A tryptophan on a helix, with leucines, a methionine and a proline nearby, marked out a largely nonpolar site on the thiosulfate sulfurtransferase GlpE from Cyanobacteriota. The binder was a nanobody, numbered here sequentially along its chain. Every structure and outcome below came from a computer prediction, and none was measured in a laboratory.

Target: MASISSTQSNVIDLSPAEWVQSSKPLRLLDVRSRFEYTLFHAPNAINLSLPRILMAPVPLLRNWALPKWFWDLSKDEPIAIICLTAHRSPIAAQILANVGFTQVFNVTGGMMAWRKAGLPVCKGHSA

Starting nanobody: QVKLEESGGGSVQTGGSLRLTCAASGRTSSLYRMGWFRQAPGKEREFVSGIRWSDGDTGYADSVKGRFTISRDNAKNTVDLQMNSLKPEDTAIYYCAAVPVGLGRNFGRLELYWGQGTQVTVSS

Co-folded model of the target and the binder:
């Protein structure tokens, strides 16, 4: 009994252009380092670095890893994940899907594709 | 791999102080966070205090704020926990924990290392 093969992920790929054209606002998480985020980031993106997200599935580390407001989100909250070149964001997206978020999006091409598309960028620690 | 060695545990009376030290050795170049957890008899292990290696940002459990102070020494790869105004409810085994982040090909892999623990006993 019991096949253990991994099945389909709940993570959906989304280009920067598709994200901008969405009819509903998606929460955007930038999983790059604080330094990278400060240099430039997408408007309204929240920085939660991949190391923080890696700690999230471990119950003992949960409240050390991520802030209370994040854990207070509905698991149905649509969340898009972006990094620099989309190497880190699929990992973070899968972790969030594994901890119960049902609408997780991976922004393909990351901030590099974002900038190439001519989309606006911000600087600094946050708004 | 990272090896952690705690020291400084012992017995004190209520109101007393102890200082715990955790020394990290091995692959310490990728340390992200270090901290302290504790486990009292019959209870689950709980977070006490932590420090981010890069900039020294600290965090504390509510039960210890104002009484405990965490600090780091990057040159020695140590963290200290100064515990003041100790109470009987602080009695526990205190564990050092280290969270390095993966390098290069290990990117995206969580590593979590624990010390062997040191007993702290606070008597009335």

In the starting model, the binder's R33, F37, F47 and V99 gathered around the target's W64, while framework residues and L112 covered the target's L60 and L61. CDR3 reached across to the target's L50, P51, L54, M55 and I91. Each design was made from, and compared with, the best sequence up to that point, called the template. All mutations were in the binder.

The first design combined Y32A in CDR1 with V99I and L110Y in CDR3. Y32 had rested against the target's P51, V99 against its W64, and L110 against its L54 and M55. Following these mutations, the binder was predicted to bind much more weakly. It could not be placed reliably on the target, so there were no new contacts to read. Removing a ring at one position and adding bulk at two others could each have spoiled the fit.

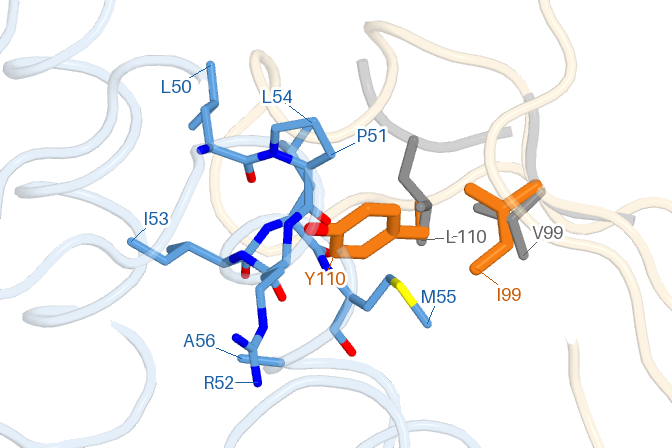
L110Y and V99I, laid onto the template's pose near the target's P51, L54 and M55, with old side chains gray, new ones orange and target residues blue. Here and below, any dashes link polar atoms that lie close in one sampled model; only those that persist from model to model count as bonds in the text.

The next design carried Y32N, F107L and L110F. Besides the tyrosine on the target's P51 and the leucine on its L54 and M55, this replaced a CDR3 phenylalanine that lay against the target's L50, R88 and I91. With these mutations, the binder appeared in the model to bind far less tightly. No dependable pose emerged. Both CDR3 positions had stayed hydrophobic, which hinted that shape mattered too, although Y32N alone might have explained the loss.

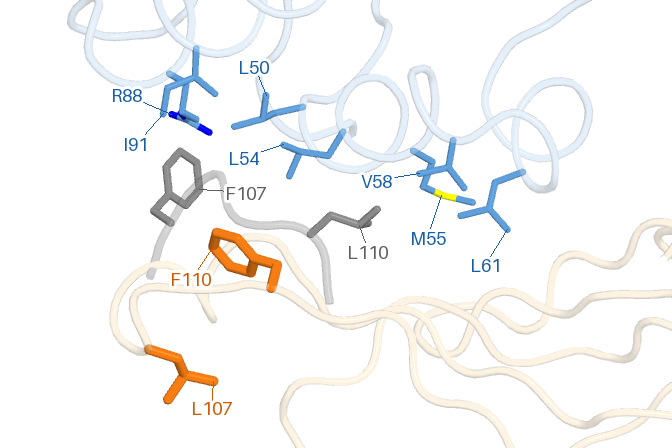
F107L and L110F, laid onto the template's pose beside the target's L50, L54, M55, R88 and I91.

Y32V was then joined by G35S in CDR1 and R109K in CDR3. Y32 had covered the target's P51, whereas G35 had only grazed its W64 and R109 its L54. The variant was predicted to bind much worse, and its position on the target was uncertain. Valine offered little of tyrosine's flat surface, but the effects of the three mutations could not be separated.

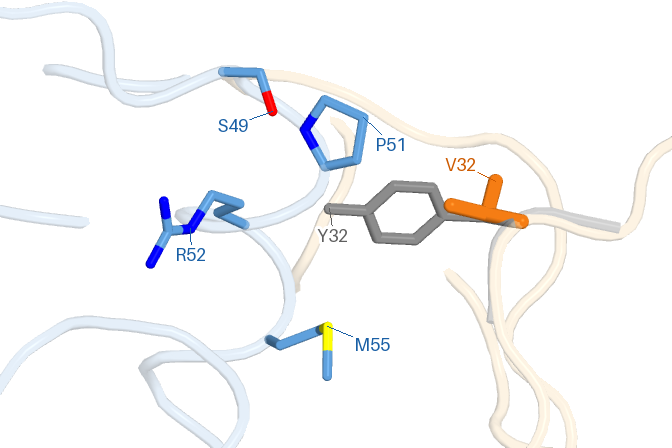
Y32V, laid onto the template's pose near the target's S49, P51, R52 and M55.

G108D changed a CDR3 glycine that had lightly brushed the target's L54 and I91. Following G108D, the computed binding was weaker, with no trustworthy pose. A carboxylate beside these aliphatic side chains would probably have given up water without finding a polar partner.

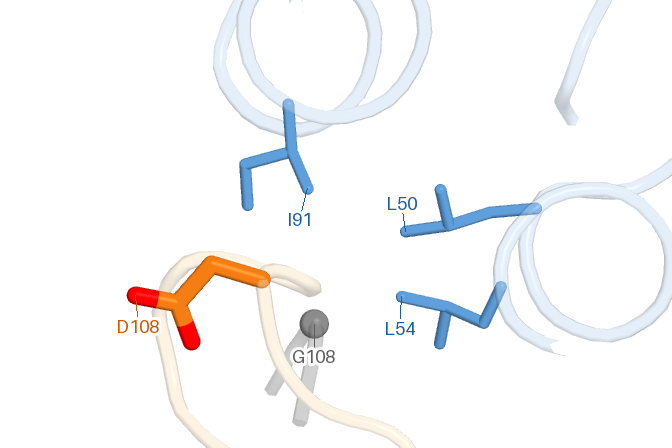
G108D, laid onto the template's pose next to the target's L50, L54 and I91.

Y32K altered only the tyrosine that lay on the target's P51. With Y32K, the binder was predicted to bind far less tightly, and the model settled on no clear arrangement. This time the loss belonged to position 32 alone. Aromatic rings stack well on proline, and a flexible lysine probably could not replace that surface. It may also have been repelled by the target's nearby R52.

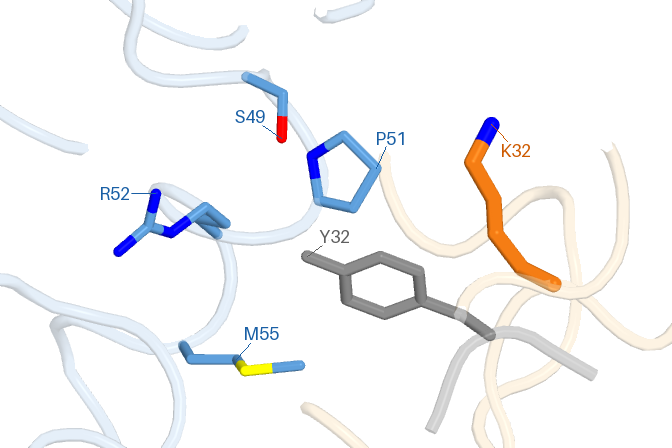
Y32K, shown with the target's S49, P51, R52 and M55.

G35M put a long side chain on the glycine that just reached the target's W64. The G35M variant was expected to bind much worse, and it could not be docked with confidence. Methionine usually suits tryptophan, so the likelier problem was space: the glycine may have left room for W64 to sit among the surrounding binder residues.

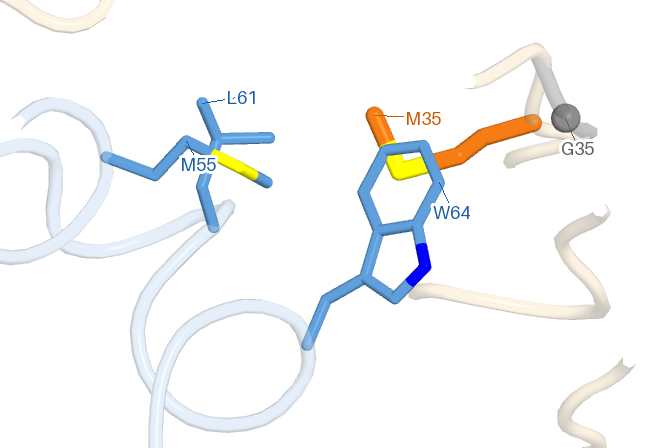
G35M, laid onto the template's pose close to the target's M55, L61 and W64.

V101Y enlarged a CDR3 valine that shared the target's P51 with the binder's Y32. Following V101Y, the modelled binding was weaker and the pose unreliable. There may have been too little room for another ring at that proline.

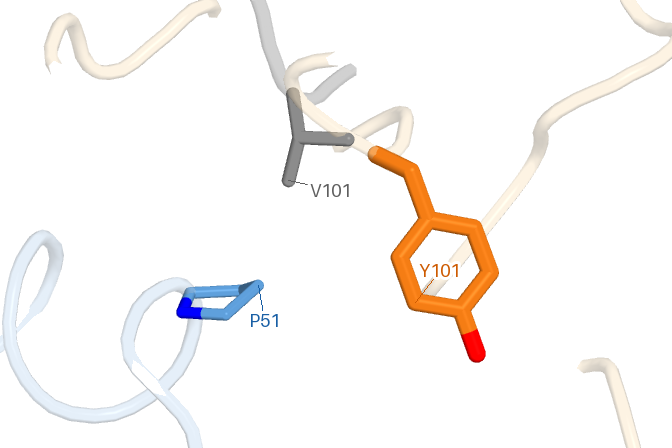
V101Y, shown with the target's P51.

Another design combined M34I in CDR1, G50M in CDR2 and L110F. The binder's M34 and G50 had made only glancing contact with the target's W64, and L110 had leaned on its L54 and M55. With these mutations, the predicted binding was far less tight, and no convincing complex formed. Crowding near W64 or at position 110 was plausible, but no one mutation could be blamed.

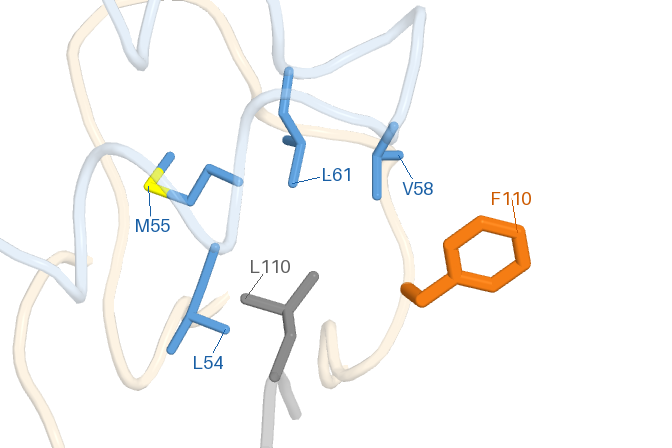
L110F, laid onto the template's pose among the target's L54, M55, V58 and L61.

L110E replaced that same leucine, on the target's L54 and M55, with an acid. The L110E variant was predicted to bind much worse and had no well-defined pose. As at position 108, the probable cost was a charge pressed against nonpolar surface.

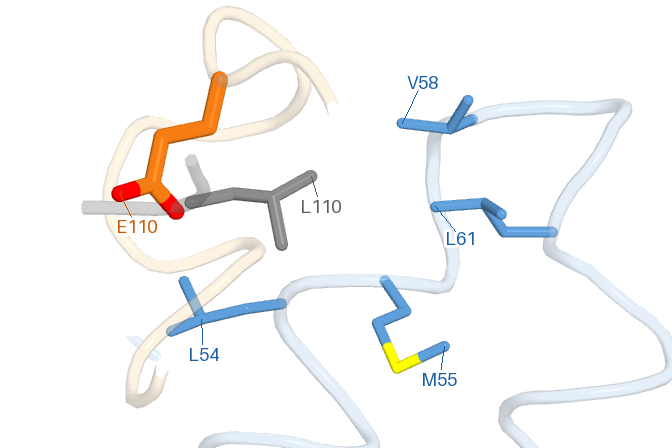
L110E, laid onto the template's pose among the target's L54, M55, V58 and L61.

G102N changed a CDR3 glycine that had no consistent contact with the target. Following G102N, the binder was predicted to bind more strongly, and this design became the template. The asparagine made no lasting contact either, but the neighbouring L103 now met the target's P51. The benefit was probably indirect, perhaps through a change in the loop's preferred shape.

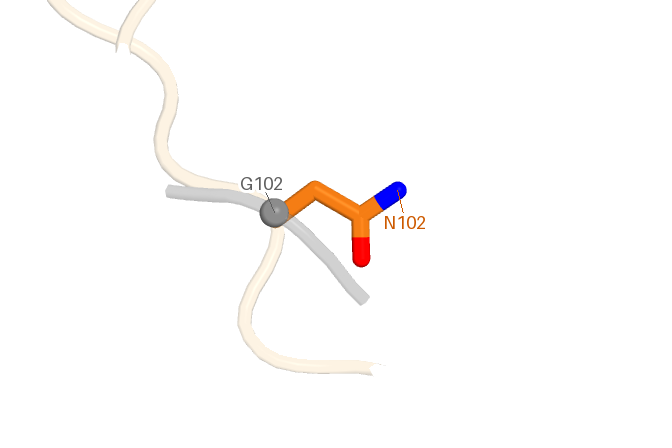
G102N, with no target residue near enough to be drawn.

L103N, made on this new template, swapped the leucine on the target's P51 for a polar residue of similar size. With L103N, the binder appeared to bind less tightly in the prediction, so the leucine stayed. N103 did not engage the target, and the binder also lost the contacts of Y32 with the target's M55, V101 with its P51 and L110 with its L54. The leucine seemed to help seat the surrounding residues.

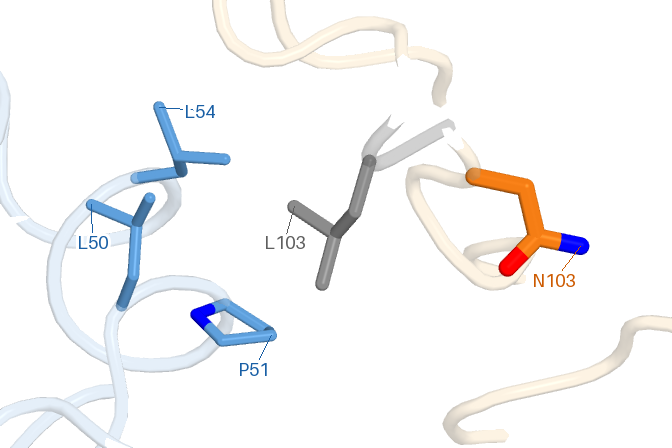
L103N, shown with the target's L50, P51 and L54.

G108A added a methyl group to the glycine that, in this template, skimmed the target's L54. The G108A variant was predicted to bind much better and took over as the template. A108 nestled against the target's L54 and I91 and formed a backbone-to-backbone hydrogen bond with its I4. The binder's L103 moved from the target's P51 to its L50, and E111 reached the target's M1. Set beside G108D, this suggested a small nonpolar recess that welcomed a methyl group but not a charge. Alanine may also have stiffened the loop.

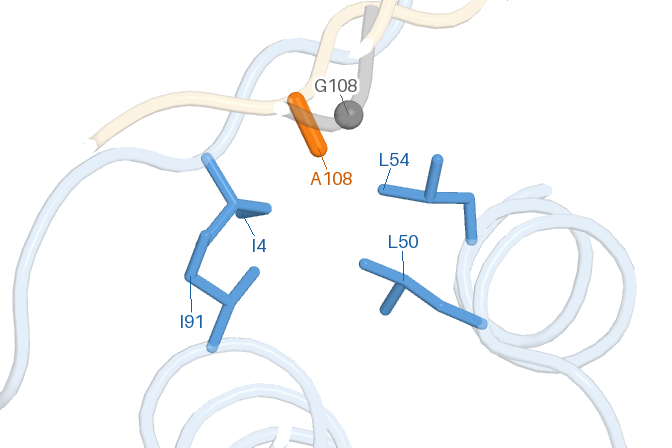
G108A, shown with the target's I4, L50, L54 and I91.

R52E in CDR2 came together with G104L and L110M in CDR3. The binder's R52 and G104 had no regular partners on the target, while L110 touched the target's L54 and M55 and made a backbone hydrogen bond with its A2. Following these mutations, the computed binding was weaker, and the template was kept. The binder shifted, with L104 against the target's L50, P51 and L54, M110 against its M55, V58 and L61, and E52 free. The binder's D57 gained a salt bridge to the target's R34, and L103 reached its P51 and L54. However, Y32 and R33 lost the target's M55, and V101 lost its P51. The new leucine may have made its contacts by displacing better ones.

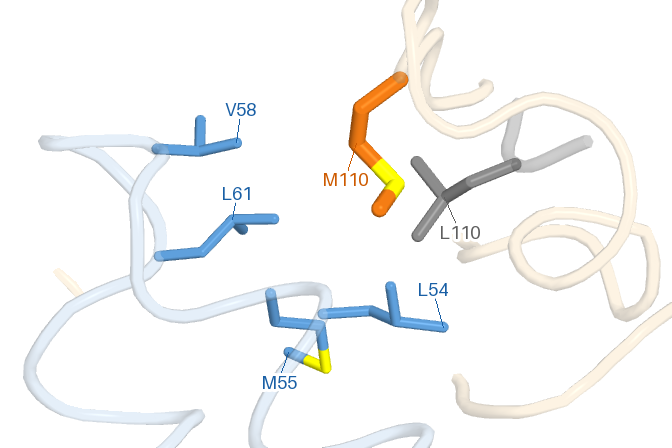
L110M, with the old binder laid onto the new pose, near the target's L54, M55, V58 and L61.

R52E and L110M were also tried with P100A, which changed a CDR3 proline that had no persistent target contact. As before, the binder's R52 had been unengaged and L110 had met the target's A2, L54 and M55. With this combination, the binder was predicted to bind more tightly, and all three mutations entered the template. M110 kept the target's L54 and M55 but not the bond to A2, while E52 and A100 stayed clear of the target. The binder's V99 gained the target's M55, and E111 left its M1. These small changes did not clearly explain the gain or single out a mutation. They did show that R52E and L110M could be accommodated, pointing to G104L, or the absence of P100A, in the previous design.

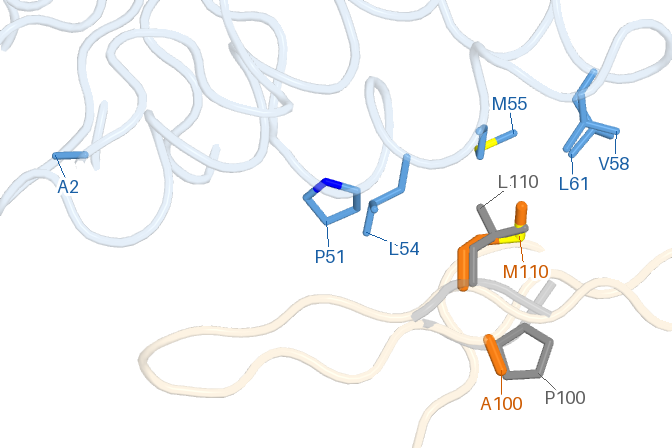
L110M and P100A, shown with the target's A2, P51, L54, M55, V58 and L61.

Y32R, R33I and V99G were made together. Y32 had covered the target's P51 and M55, and both R33 and V99 had touched its M55 and W64. R33 had also hydrogen-bonded to the W64 backbone, despite lying near the like charge of the target's R52. The variant was predicted to bind much worse and was not carried forward. In a shifted pose, R32 only brushed P51, G99 lost contact, and I33 kept M55 and W64 without the hydrogen bond. The binder's V101 moved from the target's P51 to its L54, and A108 lost its I91. New hydrogen bonds, from the binder's E52 to the target's S49 and from the binder's D55 to the backbone of the target's R34, apparently could not offset the lost packing, nor could removing the charge at position 33.

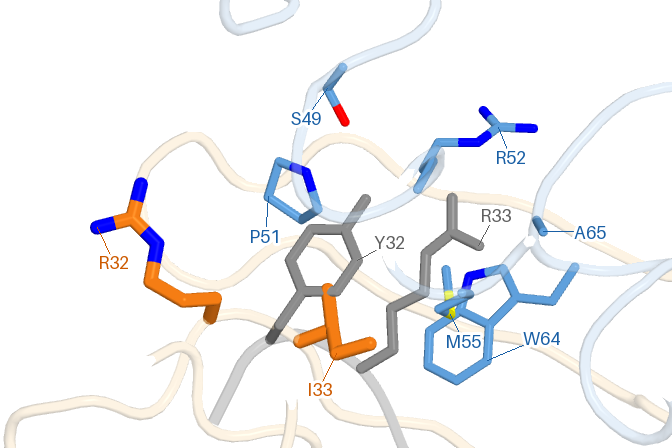
R33I and Y32R, shown with the target's P51, R52, M55 and W64.

L112A shortened the CDR3 leucine that lay against the target's L61. Following L112A, the binder was predicted to bind about as strongly as before, and the template was unchanged. A112 kept only a faint contact with L61. The binder's W114 picked up that residue, while F37 lost the target's L60. The tryptophan may have compensated for the missing leucine.

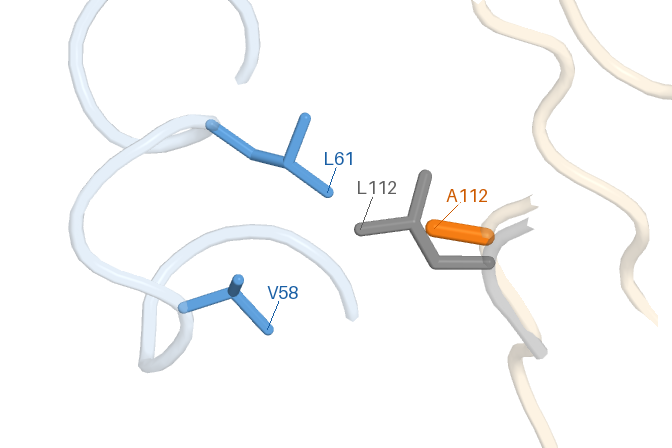
L112A, shown with the target's V58 and L61.

The best design overall carried R52E, P100A, G102N, G108A and L110M. It was predicted to bind far better than the starting nanobody, with a confidently modelled interface.

Final nanobody: QVKLEESGGGSVQTGGSLRLTCAASGRTSSLYRMGWFRQAPGKEREFVSGIEWSDGDTGYADSVKGRFTISRDNAKNTVDLQMNSLKPEDTAIYYCAAVAVNLGRNFARMELYWGQGTQVTVSS

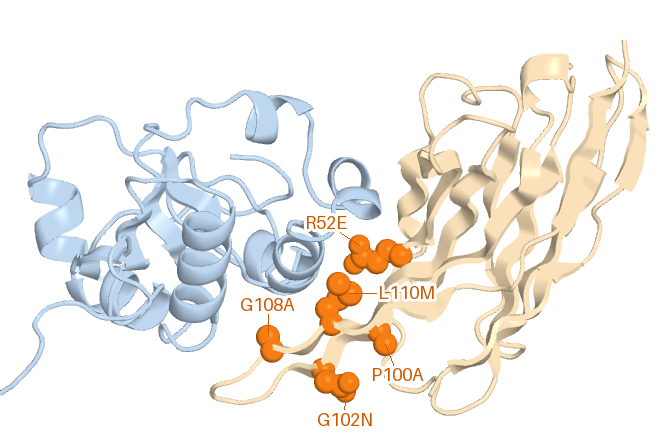
The whole final complex, with the target pale blue, the binder pale orange and the side chains that differ from the start as orange spheres.

Taken together, the predictions favored close nonpolar packing along the target's helices. The target's W64, L60 and L61 were held by the binder's R33, F37, R45, F47, V99, L112 and W114. Of these, only position 112 was varied alone, and it tolerated alanine. The target's P51 and M55 were best served by tyrosine at binder position 32, with a compact valine at 101. Across the target's L50, L54, M55 and I91, the models favored leucine at 103, alanine at 108, and methionine or leucine at 110, helped indirectly by asparagine at 102. The final model also paired the binder's D55 with the target's R34 and the binder's R105 with the target's H87, though neither pair was tested by mutation.

The predictions argued against acids at binder positions 108 and 110, a polar residue at 103, bulk at 35 or 101, and loss of the ring at 32. Aromatics at 110, leucine at 104 and methionine at 50 were also suspect, but had appeared only alongside other mutations. What the models rewarded most clearly was a small nonpolar addition that filled a gap and left the main packing in place.